The starting design was a nanobody directed against the endoribonuclease YbeY from the Patescibacteria group, and it sat across a set of the target's strands, reaching a neighboring helix and loop. All binding effects described here were inferred from computed structures, and none has been checked by experiment. Residues are numbered sequentially along each chain, not by an antibody scheme.

Target sequence: MISIEVMNLTKQKIAEKDVMLTIKKIIKKLRQKKGFSFLKTVDLSIAFIGEGEMKKINKKYRKINKPTDELSFLLSKTKTKLSGEILLCPTIINQKNYSLLTTHYSLKLNYLLAHAFLHLCGFDHKTNKQYKVMEKIAKKLY

Starting nanobody: QVQLVETGGGLVQPGGSLRLSCTASGFTSKAKFLTWYRQAPGKQRELVAVILTSTDLTNYTDSVRGRFTISRDNTKNMVYLQMNSLKPEDTAVYYCNVGRSNSWGQGTQVTVSS

The predicted pose of the binder on its target:
């Protein structure tokens, strides 16, 4: 069972239905892979927030006094369930170039959704090898 | 099954304050957002404030940022909205909600009039 709630707390237009479809597609593709049994049940919240609020949260939880494009919070992970929260900042997303073929906002957002969800699943990119693995998986999800 | 009761509305002058309360019962502990919405006459219901239940992160629509504060008390299943520096454009019926459910209480009227 996949339970997702999306909420836009900014004045920027966000296609919440497209976000919902994209993240469901990402989860369904990952559920089919070996080692992802914890995605049998997924509870996920996604909120779009402004720069000021993102800065406050990033300072509180990461001790970094500036906004960022996304933050992910793992709430629980069992053998069959993942629960988490993703925060996205459209203003920062618009400013960044994610080494994509286009600067189109929707493609940047899809890239971030895949990466944020993989972070919740326990992937990181502290090493070049980890980065390449994560990027390879993410590009197949969107 | 979710029951929502809003209280604390009233008539105040511009610059005044009100504190709204909401009791929410019948919801599971899996609710991810607790929210306040408002609806002015002839307008659609709009989001005012949210608190995320896992991190206690709060966020606000721009028109109330810095003036309103959402909070909650987990031990009493209560959600609050402290409204300061009230303006006539804040006049509306205020509703709380659990997540983005279609279950609504009767709301509480806030009227800001000079």
């Amino acid at each position: 069972m996949i339970s997702i709630e999306v909420m836009n707390l900014t004045k920027q237009k966000i296609a919440e239905k497209d976000v919902m479809l994209t993240i469901k597609k990402i989860i369904k593709k990952l559920r089919q892979k070996k080692g992802f049994s914890f995605l049998k049940t997924v509870d996920l919240s996604i909120a779009f927030i402004g720069e000021g609020e993102m800065k406050k949260i990033n300072k509180k939880y990461r001790k970094i006094n500036k906004p960022t494009d996304e933050l992910s919070f793992l709430l629980s992970k069992t053998k069959t369930k993942l629960s988490g929260e993703i925060l996205l900042c459209p203003t920062i997303i618009n400013q960044k170039n994610y080494s994509l073929l286009t600067t189109h906002y929707s493609l940047k957002l899809n890239y971030l959704l895949a990466h944020a969800f993989l972070h919740l699943c326990g992937f990181d990119h502290k090493t070049n090898k980890q980065y390449k693995v994560m990027e390879k998986i993410a590009k197949k999800l969107y | 099954q979710v029951q929502l009761v809003e209280t604390g509305g009233g008539l105040v002058q511009p610059g005044g304050s009100l504190r709204l309360s909401c009791t929410a019962s019948g919801f599971t502990s899996k609710a991810k957002f607790l929210t306040w919405y408002r609806q002015a006459p002839g307008k659609q219901r709009e989001l005012v404030a949210v608190i995320l239940t896992s991190t206690d992160l709060t966020n606000y629509t721009d028109s109330v940022r810095g003036r309103f504060t959402i909070s909650r008390d987990n031990t009493k299943n209560m959600v609050y909205l402290q409204m300061n520096s009230l303006k006539p454009e804040d006049t509306a019926v205020y509703y709380c909600n659990v997540g983005r459910s279609n279950s609504w209480g009767q709301g509480t009227q806030v009227t800001v009039s000079s």

In CDR1, Lys32 lay against the target's Asp43, Leu44 and Ser45, while Phe33 covered Glu5, Met7 and Ser45. CDR2 stretched from the target's Met7 and Leu9 to Tyr61, Phe73 and Glu85, and CDR3 reached Val6, Met7 and Glu16. Each round altered the parent, the best nanobody up to that point.

Round 1 changed asparagine 59 to aspartate and glycine 99 to glutamine, and predicted binding was greatly reduced. Asn59 had rested on the target's Leu9, and Gly99 had grazed Glu5 and Met7. The variant could not be placed reliably. A negative charge near the target's Glu53 may have been unfavorable, but the two effects were not separated.

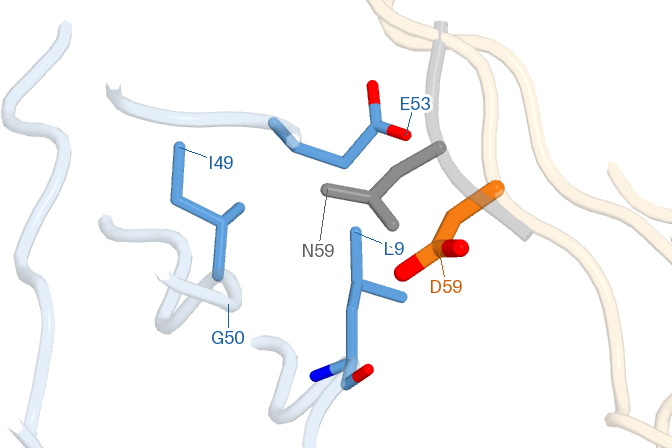
Asparagine 59 to aspartate near the target's Leu9 and Glu53, with the old side chain gray, the new one orange and target residues blue. Only one of the repeated predictions is pictured each time, with dashes for its possible hydrogen bonds; only those that persist from model to model count as bonds in the text.

In round 2, lysine 32 to aspartate with threonine 58 to valine was predicted to impair binding. Thr58 had only brushed the target's Glu53, whereas Lys32 had lain along Asp43, Leu44 and Ser45. No dependable pose emerged, though an aspartate facing the target's Asp43 would plausibly be repelled.

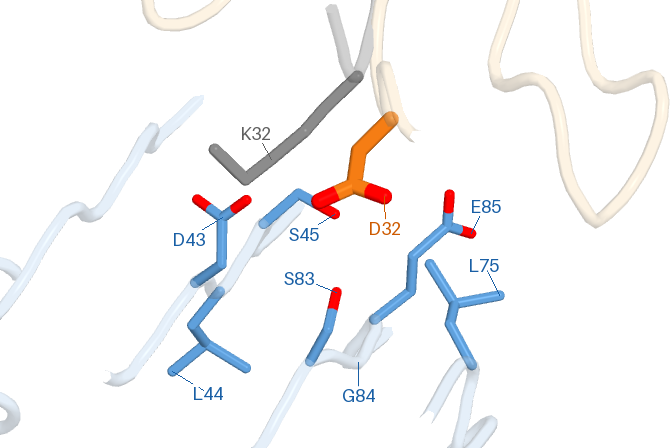
Lysine 32 to aspartate beside the target's Asp43, Leu44 and Ser45.

Round 3 paired phenylalanine 33 to leucine with threonine 55 to leucine, which was predicted to be severely damaging. The ring over the target's Met7 was removed, along with the threonine that touched Phe73 and made a backbone hydrogen bond to Tyr61. With the binding mode uncertain, either change could have been responsible.

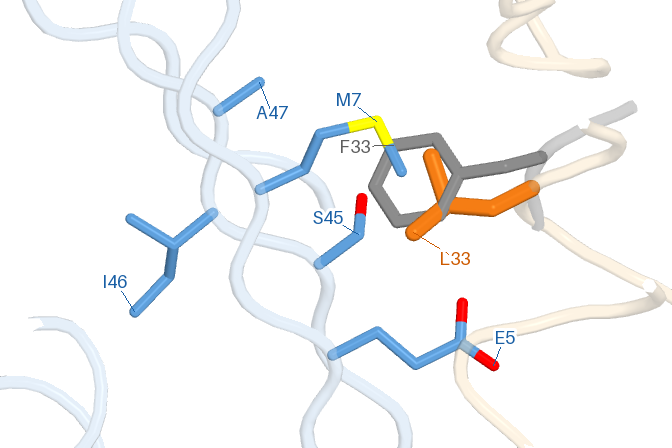
Phenylalanine 33 to leucine, with the target's Glu5, Met7 and Ser45.

Arginine 100 to alanine, in round 4, was predicted to be tolerated, and the parent was retained. Arg100 had formed a salt bridge with the target's Glu16, hydrogen-bonded to the Val6 backbone and leaned on Met7. Alanine merely skimmed Glu5, so the arginine's contacts apparently brought little net benefit.

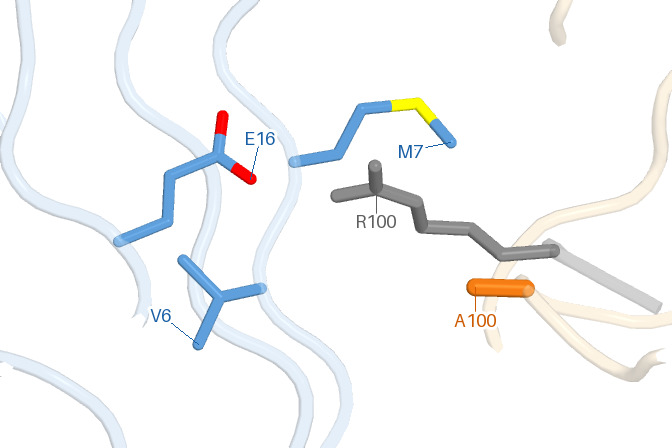
Arginine 100 to alanine near the target's Val6, Met7 and Glu16.

Round 5 changed arginine 100 to glutamine, and the variant was predicted to bind more tightly, becoming the parent. Gln100 gave up the salt bridge but kept a hydrogen bond to the target's Val6 backbone and settled against Glu5. A shorter, neutral side chain may supply that bond with less loss of flexibility than arginine, while offering more contact than alanine.

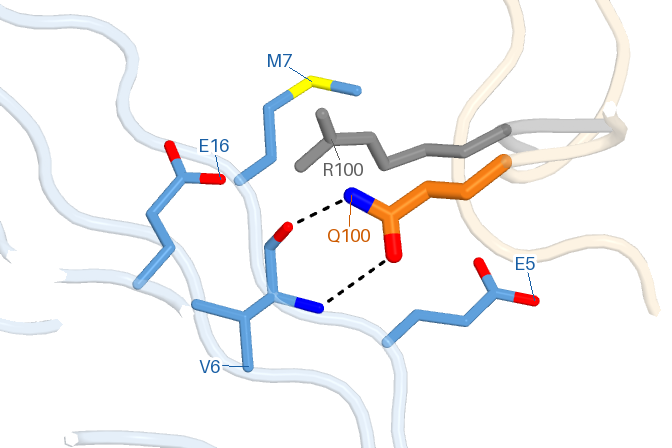
Arginine 100 to glutamine among the target's Glu5, Val6, Met7 and Glu16.

With lysine 32 to arginine and phenylalanine 33 to leucine in round 6, predicted binding was sharply reduced. Arg32 added a salt bridge to the target's Glu5 and contacts with Leu44 and Leu75. Leu33, however, reached only Met7, where phenylalanine had also covered Glu5, Ser45 and Ala47. The new charge pair evidently did not offset what was lost.

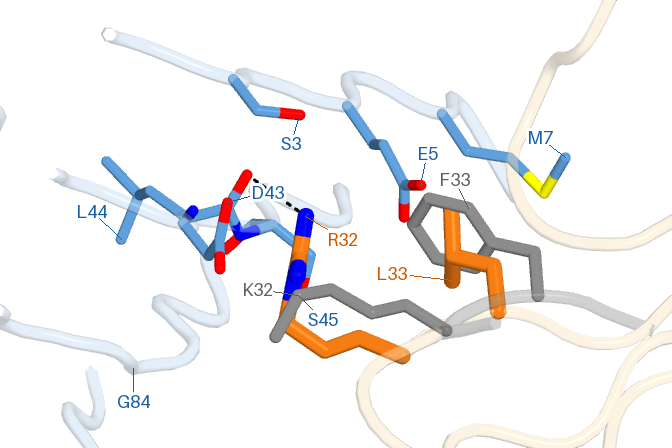
Lysine 32 to arginine and phenylalanine 33 to leucine, with the target's Glu5, Met7, Asp43 and Ser45.

Round 7 tested phenylalanine 33 to leucine alone, and it was predicted to be highly damaging, with no well-defined complex. This substitution could therefore have accounted for the losses in rounds 3 and 6. Leucine is also hydrophobic, so the flat ring's fit across the target's Met7 and neighboring strand probably mattered beyond simple greasiness.

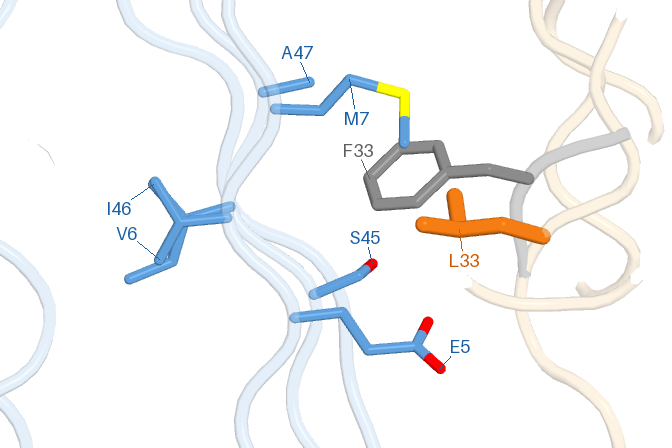
Phenylalanine 33 to leucine over the target's Met7, Ser45 and Ala47.

Round 8 combined phenylalanine 33 to histidine with threonine 55 to aspartate, and the variant was predicted to bind far more weakly. Its position on the target was unresolved. Histidine offered a smaller, more polar ring to the target's Met7, and aspartate put a charge where threonine had met Phe73, close to Glu85. Both were plausible liabilities.

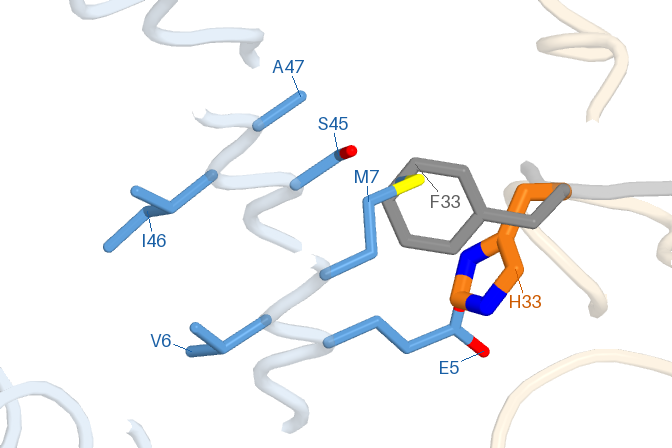
Phenylalanine 33 to histidine by the target's Glu5, Met7 and Ala47.

Threonine 35 to glycine and threonine 55 to asparagine, in round 9, were together predicted to impair binding severely. The threonines had touched the target's Met7 and Phe73, respectively. Glycine removed one side chain and asparagine lacked the other's methyl group, so nonpolar contact may have suffered, although no trustworthy pose was available to show it.

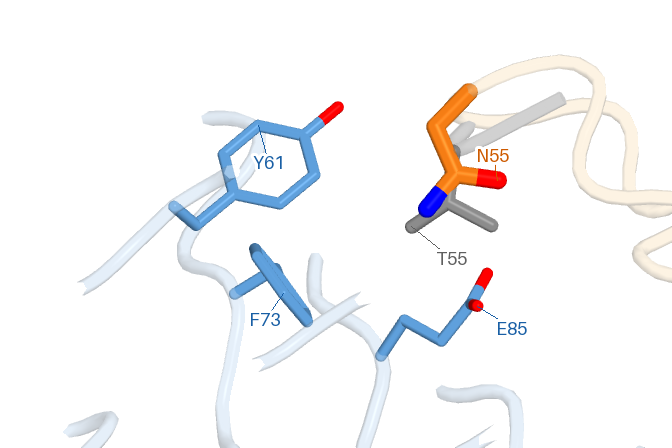
Threonine 55 to asparagine, overlaid on the parent's pose, with the target's Tyr61, Phe73 and Glu85.

Round 10 introduced lysine 30 to arginine and lysine 32 to glycine; predicted binding was improved, and both were carried forward. Lys30 had lacked a steady partner, while Arg30 lightly touched the target's Asp43, Leu75 and Ser83. Gly32 traded lysine's contacts with Asp43 and Ser45 for a light approach to Glu5, Ser45 and Glu85. The nanobody's Asn59 also gained a hydrogen bond to the target's Glu53. Glycine may have let CDR1 settle closer, but its share of the gain was not isolated.

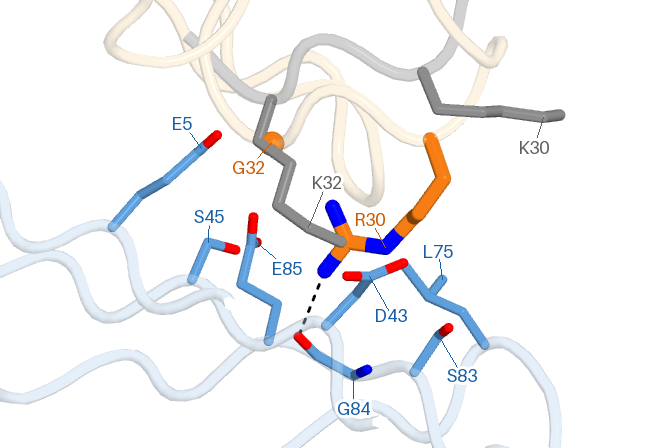
Lysine 32 to glycine and lysine 30 to arginine, with the target's Asp43, Ser45, Leu75 and Ser83.

In round 11, phenylalanine 33 to valine was predicted to weaken binding greatly. Phe33 by now spanned the target's Glu5, Val6, Met7, Ser45 and Ala47, with a backbone hydrogen bond to Glu5. The variant had no convincing placement; valine was presumably too short to cover this patch.

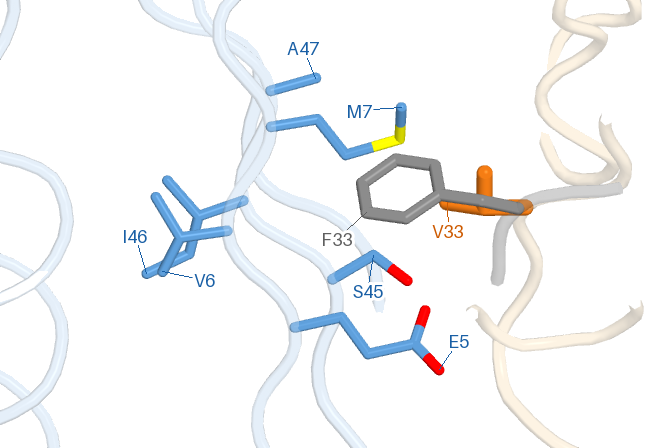
Phenylalanine 33 to valine facing the target's Val6, Met7, Ser45 and Ala47.

Round 12 made phenylalanine 33 to tyrosine and serine 54 to histidine, a pair predicted to be very damaging. Tyr33 kept the target's Glu5 and Met7 but lost Val6, Ser45, Ala47 and the backbone hydrogen bond. His54 still touched the target's Leu75 but lost serine's hydrogen bond to Glu85, and the bond from Asn59 to the target's Glu53 disappeared. Extra bulk at either position may have displaced the nanobody.

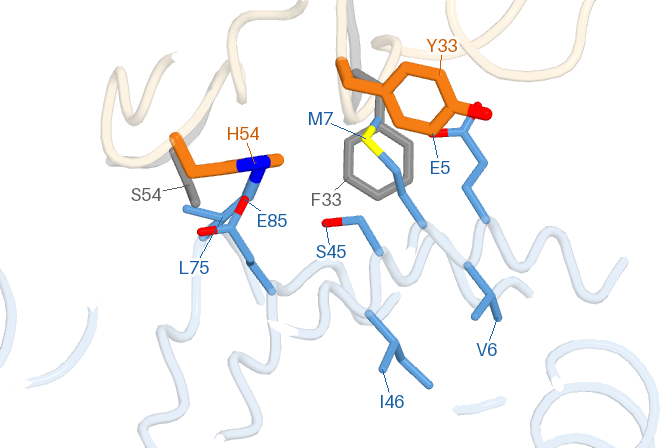
Phenylalanine 33 to tyrosine and serine 54 to histidine, with the target's Met7, Ser45, Leu75 and Glu85.

The round 13 variant, leucine 52 to isoleucine with asparagine 59 to aspartate, was predicted to bind more weakly. Ile52 met the target's Leu9 and Leu87 in place of Glu85. Asp59 only grazed Leu9, losing asparagine's hydrogen bonds to the Leu9 backbone and Glu53. Aspartate lacks the amide's donor group and would repel glutamate, which fits round 1 as well, though it was never tested alone.

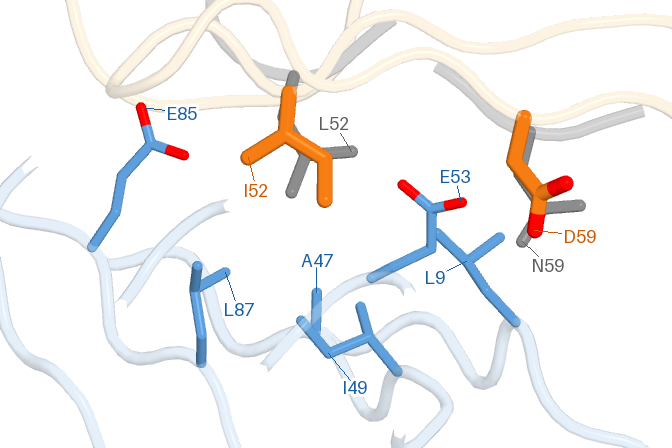
Leucine 52 to isoleucine and asparagine 59 to aspartate, with the target's Leu9, Glu53, Glu85 and Leu87.

Round 14 changed glycine 32 to asparagine, and predicted binding was greatly reduced. Asn32 pressed against the target's Ser45, where glycine had only brushed it, and the distant hydrogen bond from Asn59 to the target's Glu53 was lost. Lysine had been accommodated here earlier, but this parent seemed to depend on glycine's small size or backbone freedom.

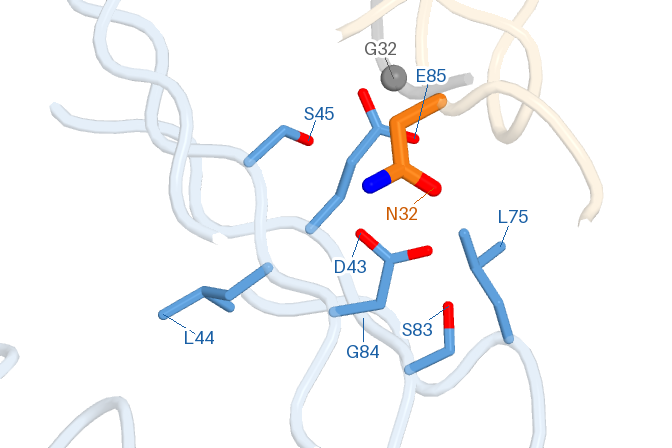
Glycine 32 to asparagine near the target's Asp43, Ser45 and Glu85.

Leucine 52 to lysine, in round 15, was predicted to impair binding strongly. Leucine had simply rested against the target's Glu85; lysine formed a salt bridge with it, hydrogen-bonded to Ser45 and touched Ala47. Yet Ser54, Thr55 and Asn59 lost contacts with the target's Glu85, Phe73 and Glu53, respectively. Burying a charge and unsettling CDR2 probably cost more than the new bonds returned.

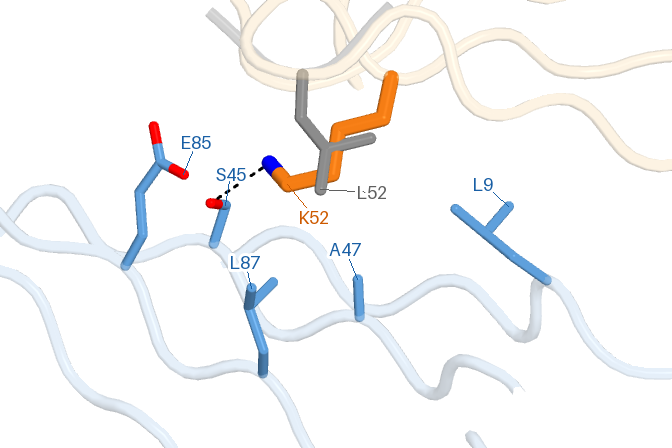
Leucine 52 to lysine among the target's Ser45, Ala47 and Glu85.

In round 16, serine 54 to alanine with glycine 99 to arginine was predicted to be advantageous, giving a new parent. Ala54 lost contact with the target's Leu75 but hydrogen-bonded to Glu85 through its backbone. Where glycine had just skimmed the target's Glu5, Arg99 formed a salt bridge with it and a hydrogen bond to Ser3. Thr55 gained hydrogen bonds to the target's Tyr61 and Glu85, and Ala31 gained one to Ser83. Charge complementarity and a closer CDR2 fit may both have contributed.

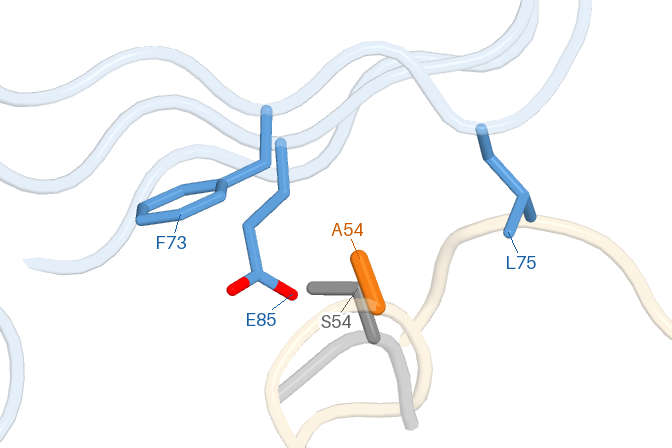
Serine 54 to alanine beside the target's Phe73, Leu75 and Glu85.

Round 17 brought leucine 52 to asparagine and threonine 55 to isoleucine, and the variant was predicted to bind much more weakly. Asn52 added a hydrogen bond to the target's Glu85. Ile55 touched the target's Ile57, Tyr61 and Phe73 but lacked threonine's hydrogen bonds to Tyr61 and Glu85. CDR1 shifted too, with Ala31 losing its bond to the target's Ser83. Swapping the polar and nonpolar roles of these positions seemed to disturb the wider fit.

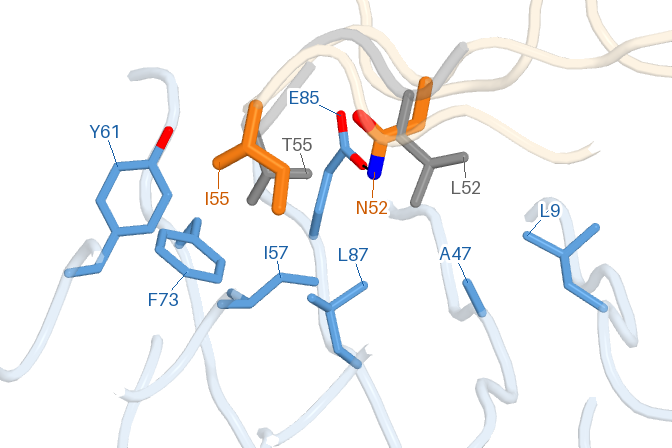
Threonine 55 to isoleucine and leucine 52 to asparagine, with the target's Ile57, Tyr61, Phe73 and Glu85.

Round 18 coupled threonine 28 to isoleucine with leucine 52 to asparagine, and predicted binding was heavily reduced, with no reliable pose. Thr28 had made no steady contact, so suspicion fell on losing the leucine against the target's Glu85, although an effect on CDR1's shape could not be excluded.

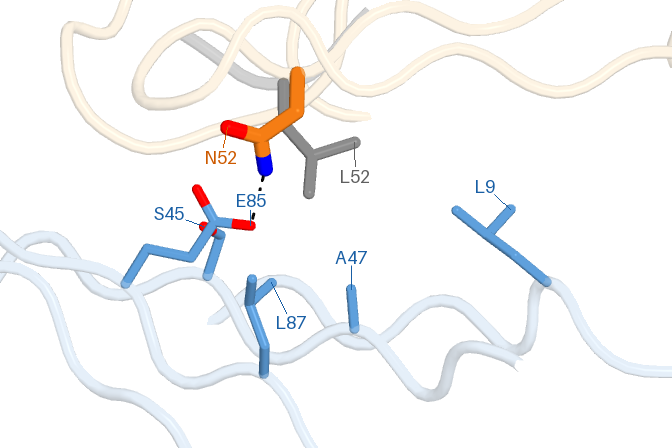
Leucine 52 to asparagine near the target's Ala47, Glu85 and Leu87.

The best design was the round 16 variant, which had a confidently modelled interface and was predicted to bind far more tightly than the start. It carried lysine 30 to arginine, lysine 32 to glycine, serine 54 to alanine, glycine 99 to arginine and arginine 100 to glutamine.

Final nanobody: QVQLVETGGGLVQPGGSLRLSCTASGFTSRAGFLTWYRQAPGKQRELVAVILTATDLTNYTDSVRGRFTISRDNTKNMVYLQMNSLKPEDTAVYYCNVRQSNSWGQGTQVTVSS

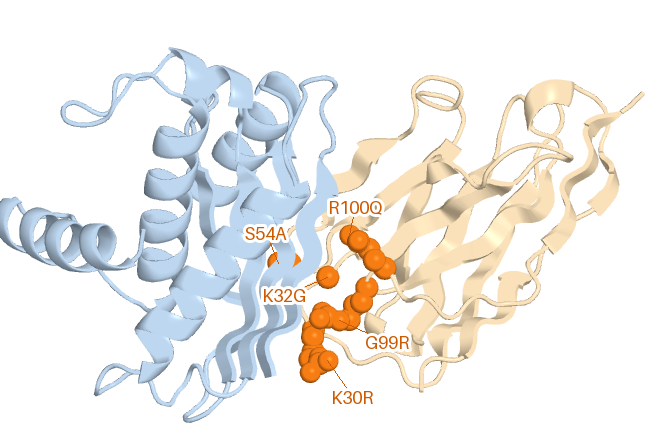
The final complex, with the target pale blue, the nanobody pale orange and side chains that differ from the start as orange spheres.

For this target, the predictions favored a nanobody with phenylalanine at 33 over the target's Met7 and Ala47, glycine at 32, and leucine at 52 beside Glu85. Neutral glutamine was preferred at 100, along the target's Glu5 to Met7 strand. With support only from paired substitutions, they also favored a small residue at 54, threonine at 55 linking the target's Tyr61, Phe73 and Glu85, asparagine at 59 for Glu53, and arginines at 30 and 99 for Asp43 and Glu5. They argued against replacing the ring at 33 with an aliphatic side chain, putting asparagine at 32 or a charged or polar residue at 52, and, less directly, facing the target's acidic residues with aspartate. An added salt bridge or hydrogen bond was no predicted advantage when the surrounding contacts were lost.